Student: The target is the NAD(P)H nitroreductase YdgI-related protein from Anaeramoeba flamelloides.

Target sequence: MFSLTSKLTTKNFNFLNRTFIKTALETIKTRRSCRGFDPDRTVPKEVINEVLEAALNTPSAMNTQPWKVKVNSNKESNRRLGKSCFEVIKSQFPILEKRKEEYDVSEPIFYDAPTVLYVYKNTKTALDAYGDFDVGSFVVNILNGFDSIGVDTIPIGLVKHTPNLVEKEIKTEKNEEFVIAVSVGYSKDTYQPSKKPIKHNLIKWL

Starting minibinder: ETIPEEVEDWMDWAISLLKKLRRRGRYPLELAEDLLEFAREIIREAEKLGMESAKAYRELRRELRKLEEQVRRQQ

Structure prediction before any mutation:
């Protein structure tokens, strides 16, 4: 059965495959984490898939590729987890209440993102010394891949403080260890990322 | 049918690309022209589905015109 969606997807796929708004170097220099998403604007699944498929090419120790990503586009599920996690940890992380107010979001864990990626380490294939490093490389490629094509993200580590709540929403399968989440979407018009100073004198030629 | 929701998602992505390219201020002309054509195709599909009253459609039209004007002024 032919549909209008299939035809549009083919044309959009051609554009996606040949177009980016930032070079790799520009992306590395300028990407900033988004802490205020528009919950009503979702990224096309084809755009998400293209970035994630590209990220599967991330190098890893002995080519173990010790990662897995689960995409949750159910924004009610993501909001429920974000709100529940916030209620559990807010006394431990007082900055979260301040961020909720400052960014005008319903919860300061995922910042109202309509899509959340749940990134896992494969404990069967990961090498002990390199598995966490390998997953970190995979995540950074996801962040920069999205930024290069106009999609906003933020890596979310605080949700790891409530592993039972994460498990309740997104089941852990055999040999999976949850590592980090990534919020995916578009910043709302009122959101301005804060300037982040960088430290100097960290590069030494020998 | 989920076709209007899918077209709205494509409109939202086109809006983001148009805004971010325009705010960058400097870009290869070919990239801007490709993005403008992509946005026009999305607009045509939205019009076939009768989505002219959607918030995303109006914003997409507005952002397309802003980038068109910027490109024109830079020539």
């Amino acid at each position: 059965m032919f549909s209008l969606t299939s035809k549009l997807t083919t044309k959009n796929f051609n554009f996606l495959n040949r177009t980016f708004i930032k070079t790799a170097l520009e992306t590395i220099k300028t990407r900033r984490s988004c802490r205020g998403f528009d919950p009503d604007r979702t990224v096309p699944k084809e755009v998400i898939n293209e970035v994630l498929e590209a990220a599967l090419n991330t190098p890893s120790a002995m080519n173990t590729q010790p990662w897995k990503v689960k995409v949750n586009s159910n924004k009610e599920s993501n909001r429920r987890l974000g709100k529940s996690c916030f209620e559990v940890i807010k006394s431990q992380f007082p900055i979260l209440e301040k961020r909720k107010e400052e960014y005008d979001v319903s919860e300061p864990i995922f910042y109202d993102a309509p899509t959340v990626l749940y990134v896992y380490k494969n404990t069967k294939t990961a090498l002990d010394a390199y598995g966490d490093f390998d997953v970190g490389s995979f995540v950074v490629n996801i962040l920069n891949g999205f930024d290069s094509i106009g999609v906003d993200t933020i890596p979310i580590g605080l949700v790891k403080h409530t592993p039972n709540l994460v498990e309740k929403e997104i089941k852990t399968e055999k040999n999976e260890e949850f590592v980090i989440a990534v919020s995916v979407g578009y910043s709302k018009d009122t959101y301005q990322p804060s300037k982040k100073p960088i430290k100097h004198n960290l590069i030494k030629w020998l | 049918e989920t076709i209007p929701e899918e077209v709205e998602d494509w409109m939202d992505w086109a809006i983001s690309l148009l805004k971010k390219l325009r705010r960058r201020g400097r870009y290869p002309l070919e990239l801007a022209e490709d993005l403008l054509e992509f946005a026009r195709e999305i607009i045509r599909e939205a019009e076939k589905l009768g989505m002219e009253s959607a918030k995303a459609y109006r914003e997409l039209r507005r952002e397309l015109r802003k980038l068109e004007e910027q490109v024109r002024r830079q020539q």

Tutor: All structures here, and all verdicts on whether a mutation strengthens, weakens or maintains binding, come from computation rather than measurement.

Student: What does D12Y+E45D do to the binder?

Tutor: The modelled interface improves, and this candidate becomes the parent. On the binder's first helix, Asp12 forms a salt bridge with target Arg41; Tyr12 gives that up but still rests against the arginine, perhaps offering it a broader, aromatic surface. On the second helix, position 45 only grazes the target before and after. Neither mutation can be credited alone.

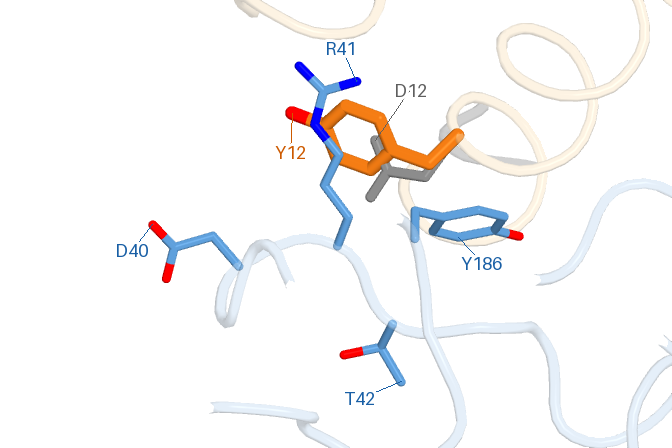
D12Y near target Arg41 and Thr42, with the old side chain gray, the new one orange and target residues blue. Each close-up shows one of several predicted models, with close polar atoms joined by dashes; a bond that most other predictions lack is treated as absent in the text.

Student: What about L49Y?

Tutor: The modelled interface holds steady, so the parent stays. Neither leucine nor tyrosine at this second-helix position keeps a consistent hold on the target.

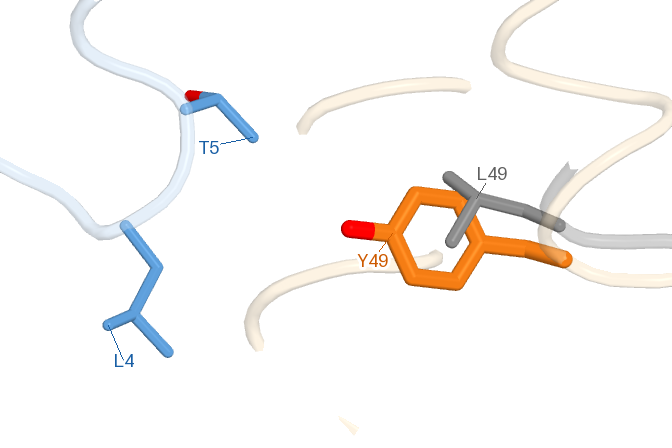
L49Y beside target Leu4 and Thr5.

Student: And D34F, on the same helix?

Tutor: No real change, and the mutation is left behind. Binder Asp34 pairs with the charge of target Arg18, whereas Phe34 lies against that side chain. One interaction may compensate for the other.

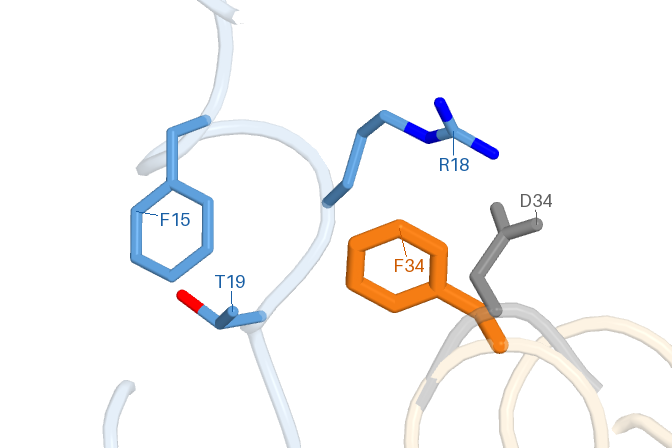
D34F with target Phe15, Arg18 and Thr19.

Student: How does D9K+Y12Q fare?

Tutor: The modelled interface deteriorates, so we keep the parent. Binder Asp9 touches target Thr42 and Pro44, but Lys9 retains only Pro44. Gln12 stays against target Arg41 and adds a hydrogen bond to it. Losing the ring or bringing positive charge near that arginine could each be costly.

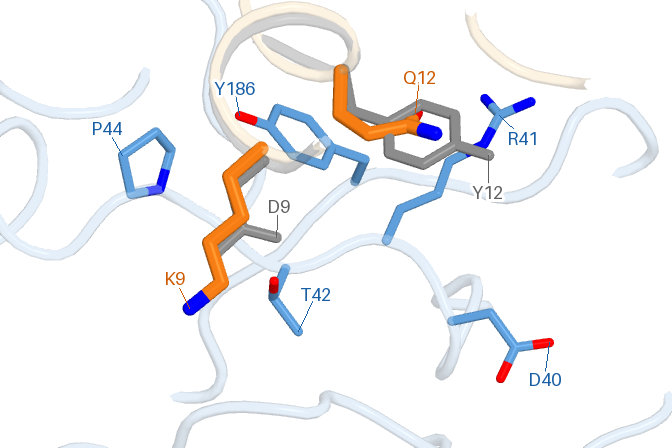
D9K+Y12Q near target Arg41, Thr42 and Pro44.

Student: What happens with S16G+D45N?

Tutor: The modelled interface deteriorates sharply, and the pair is discarded. Binder Ser16 hydrogen-bonds to the backbone of target Gly150 and nestles against Tyr186. Glycine loses both contacts and generally destabilizes helices. Asn45 actually gains contact with target Leu8, so I suspect S16G, although it isn't isolated.

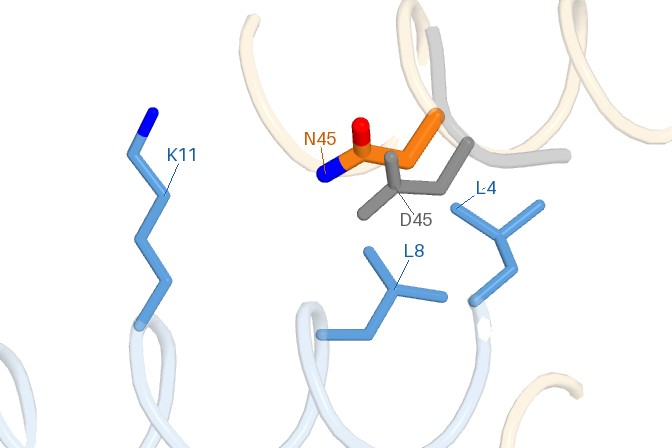
D45N beside target Leu4, Leu8 and Lys11.

Student: Suppose we introduce a charge with L31D?

Tutor: The modelled interface is about as good, and the parent stands. Binder Leu31 only skims target Thr19, Phe20 and Ile21, and aspartate still skims the first two. There seems to be little hydrophobic contact to lose.

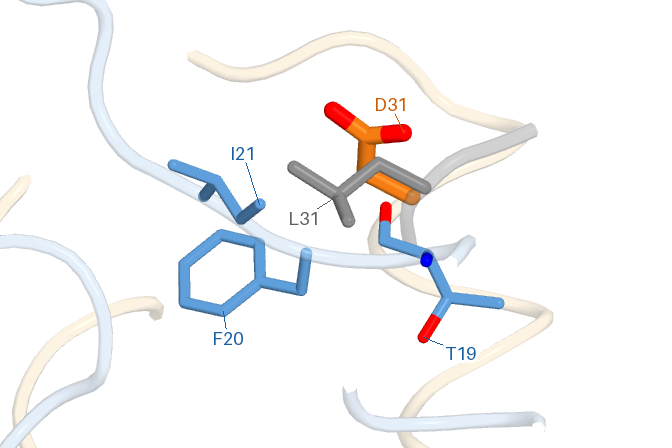
L31D near target Thr19, Phe20 and Ile21.

Student: And F38W+E41D?

Tutor: This candidate draws level with the parent and isn't adopted. On the binder's second helix, Phe38 meets target Asn12 and Phe15, while the bulkier tryptophan keeps just Phe15. Neither acid at binder position 41 engages the target consistently in this comparison.

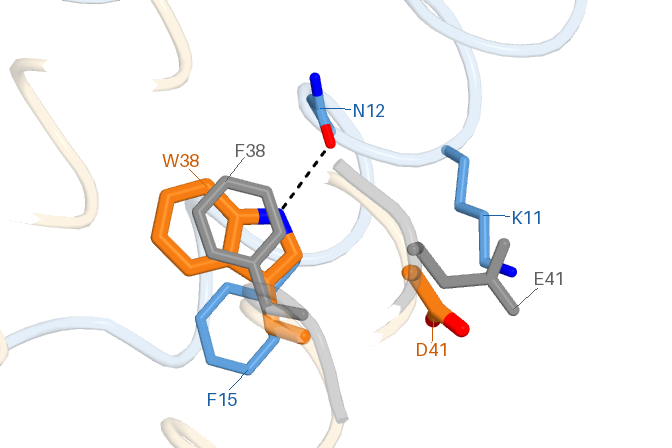
F38W+E41D with target Lys11, Asn12 and Phe15.

Student: What does E1Q do?

Tutor: The modelled interface improves, making this the new parent. The mutation removes a negative charge from the binder's N-terminal loop. Neither residue has a lasting contact with the target, so the contacts don't explain the gain.

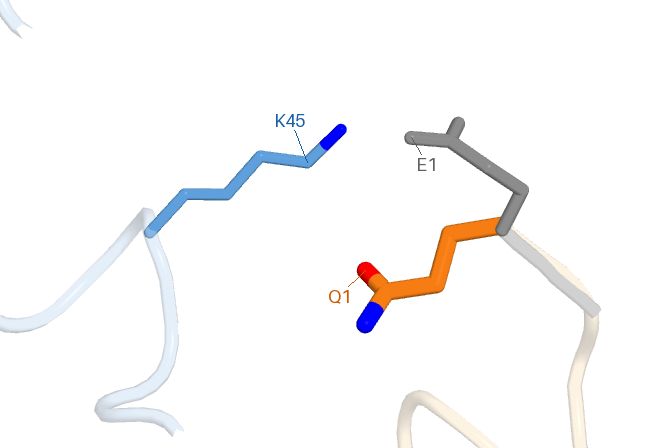
E1Q with target Lys45.

Student: How does L49Y behave in this parent?

Tutor: It makes no appreciable difference and isn't kept. This time both leucine and tyrosine lean on target Leu4, and the ring appears to offer no advantage.

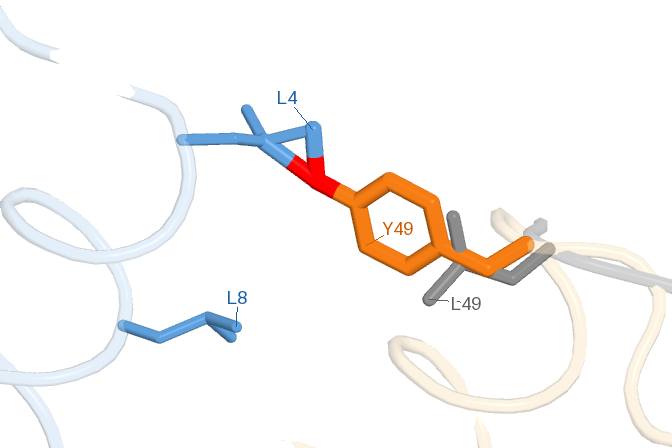
L49Y beside target Leu4 and Leu8.

Student: What about L35I?

Tutor: The modelled interface stays level, and we retain leucine. Binder Leu35 sits against target Phe15, whereas isoleucine, branching nearer the backbone, only brushes Phe15, Thr19 and Ile21. That looser fit is apparently tolerated.

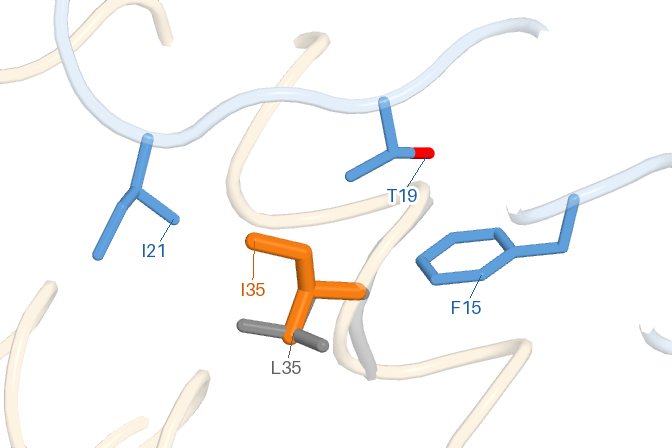
L35I among target Phe15, Thr19 and Ile21.

Student: And R24N, on the first helix?

Tutor: The result is essentially unchanged, as is the parent. Binder Arg24 hydrogen-bonds to the backbone of target Ile21 and forms a salt bridge with Glu26. The shorter, neutral asparagine loses both and merely grazes Ile21, suggesting that these bonds contribute little overall.

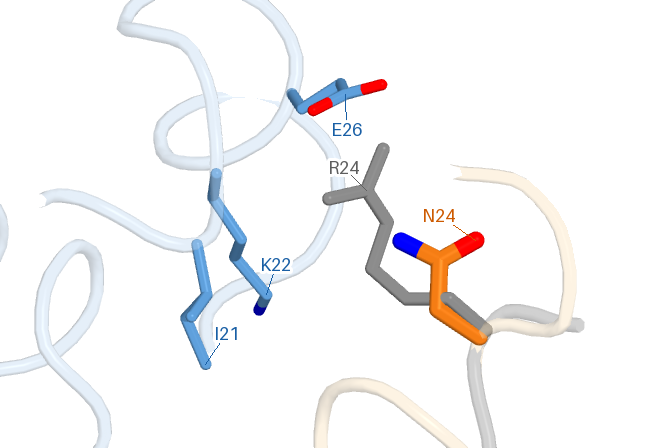
R24N near target Ile21, Lys22 and Glu26.

Student: What comes of K20P?

Tutor: The modelled interface deteriorates greatly, so lysine stays. Binder Lys20 lies along target Ile21 and Gly150, hydrogen-bonds to the Gly150 backbone and forms a salt bridge with Asp152. Proline keeps only Ile21. It may also distort the helix, since binder Trp13, Lys19 and Leu21 each lose a contact.

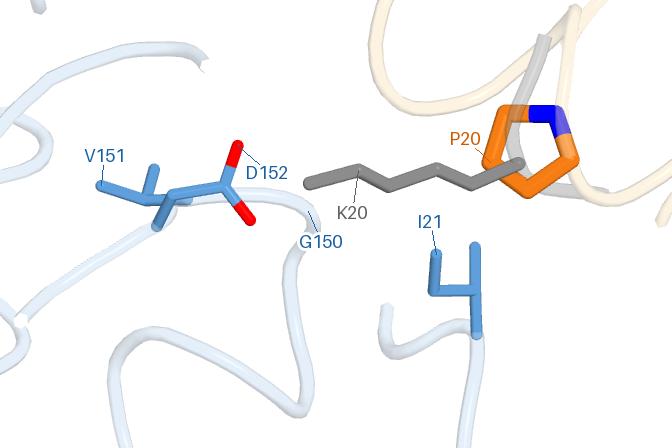
K20P with target Ile21, Gly150 and Asp152.

Student: And E6D+K20D?

Tutor: The modelled interface deteriorates steeply, and neither mutation goes forward. Binder position 6 hardly reaches target Thr5 with either acid. Asp20 loses the lysine's hydrogen bond and salt bridge, and brings negative charge toward target Asp152. Together with K20P, this points to losing the lysine as the likely cause.

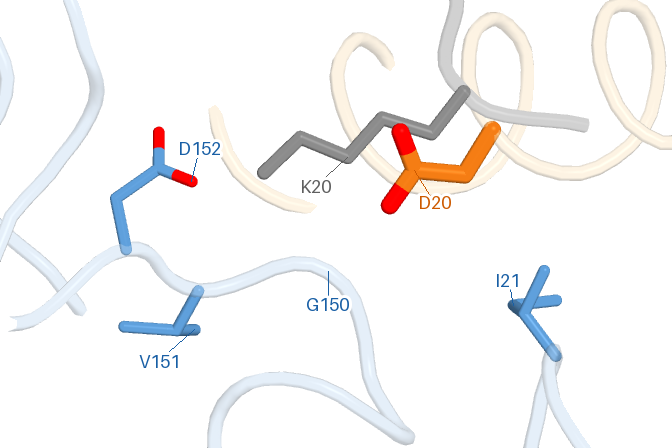
K20D with target Ile21, Gly150 and Asp152.

Student: What does E6R+R24L give?

Tutor: A modelled interface comparable to the parent's, so we don't switch. Binder Arg6 gains a hydrogen bond to target Thr9. Leu24 trades the arginine's polar bonds for contact with target Lys22. The effects could offset, but R24N already suggests that Arg24 is dispensable.

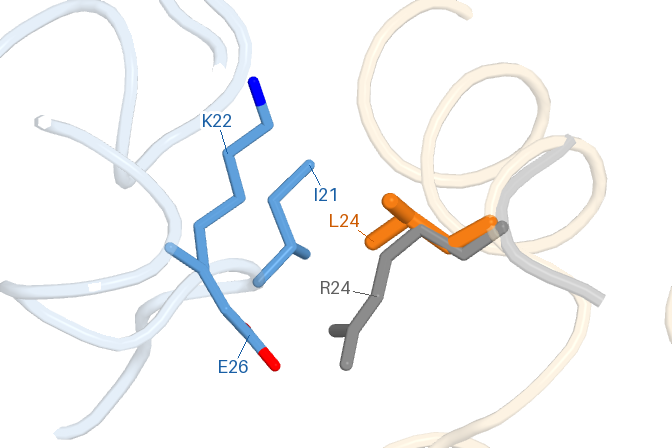
R24L near target Ile21, Lys22 and Glu26.

Student: How about I42K?

Tutor: The modelled interface neither improves nor deteriorates, and the parent remains. On the binder's second helix, Ile42 scarcely meets target Asn12, while lysine hydrogen-bonds to it. Binder Leu35 meanwhile loses contact with target Phe15, and the new bond brings no net benefit.

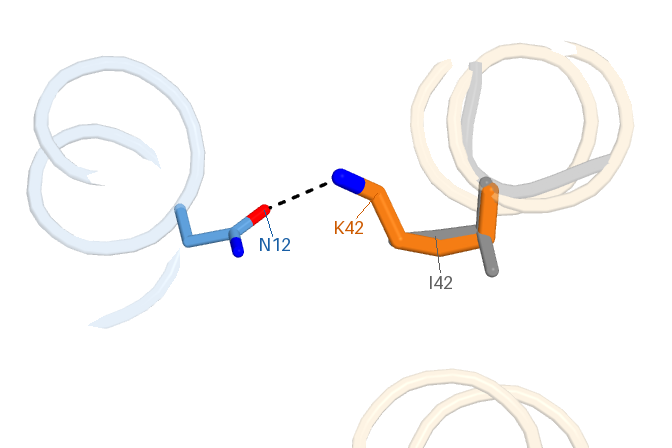
I42K beside target Asn12.

Student: And K19R+K48A?

Tutor: Little changes, so the pair is set aside. Binder Arg19 preserves the lysine's salt bridge with target Asp189, but also sits near the positive charge of target Arg41. Binder position 48 has no regular target partner as lysine or alanine.

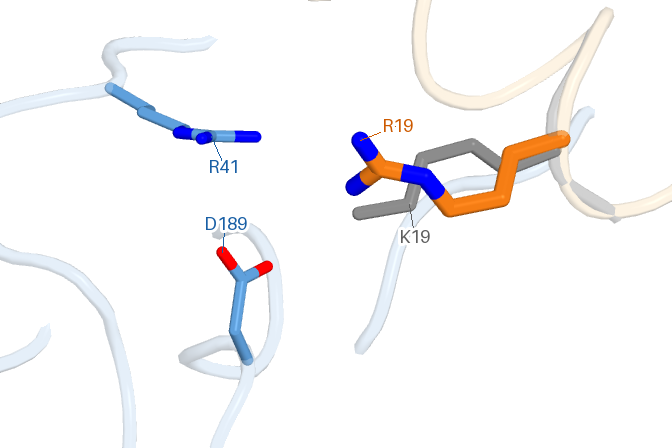
K19R with target Arg41 and Asp189.

Student: What happens with F38M?

Tutor: The modelled interface holds its ground, and the parent is retained. Like tryptophan earlier, methionine keeps contact with target Phe15 and lets go of Asn12. A sizeable hydrophobic side chain seems sufficient here, even without a ring.

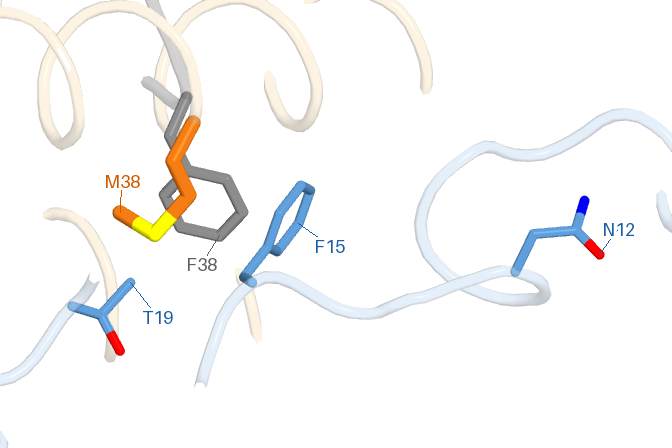
F38M near target Asn12, Phe15 and Thr19.

Student: Which design comes out best overall?

Tutor: The one carrying E1Q+D12Y+E45D. Its modelled interface is confidently predicted and improves greatly on the start.

Final sequence: QTIPEEVEDWMYWAISLLKKLRRRGRYPLELAEDLLEFAREIIRDAEKLGMESAKAYRELRRELRKLEEQVRRQQ

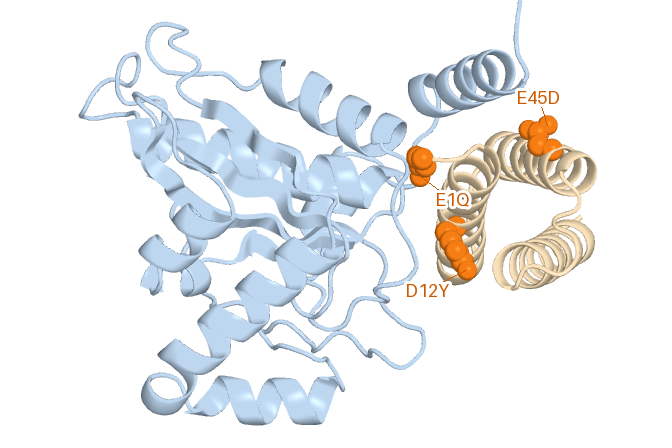
The whole final complex, with the target pale blue, the binder pale orange and side chains that differ from the start as orange spheres.

Student: So what does this target want from a binder?

Tutor: The predictions favor an intact first helix carrying most of the interface. Binder Trp10 meets target Asn12, Pro44, Glu46 and Val47. Binder Trp13 sits among target Phe15, Leu16, Pro44, Val47, Ile149 and Tyr186, with binder Leu17 alongside on Ile21 and Ile149. These look like places for large hydrophobic side chains, though no candidate mutates them.

The strongest evidence favors a long, positive side chain at binder position 20, reaching target Gly150 and Asp152. A small hydrogen-bonding residue at 16, as serine provides, also looks important. Tyr12 against target Arg41, Asp9 beside target Thr42, and Asp45, which pairs with target Lys11 in the final model, are worth keeping on evidence from paired mutations only. Gln1 is favored for reasons the contacts leave open.

Binder positions 35 and 38 accept the hydrophobic alternatives tried near target Phe15, while 24, 31, 34, 42 and 49 tolerate changes in chemistry. The predictions argue against proline at 20, against D9K+Y12Q and, judging from paired mutations, against aspartate at 20 or glycine at 16.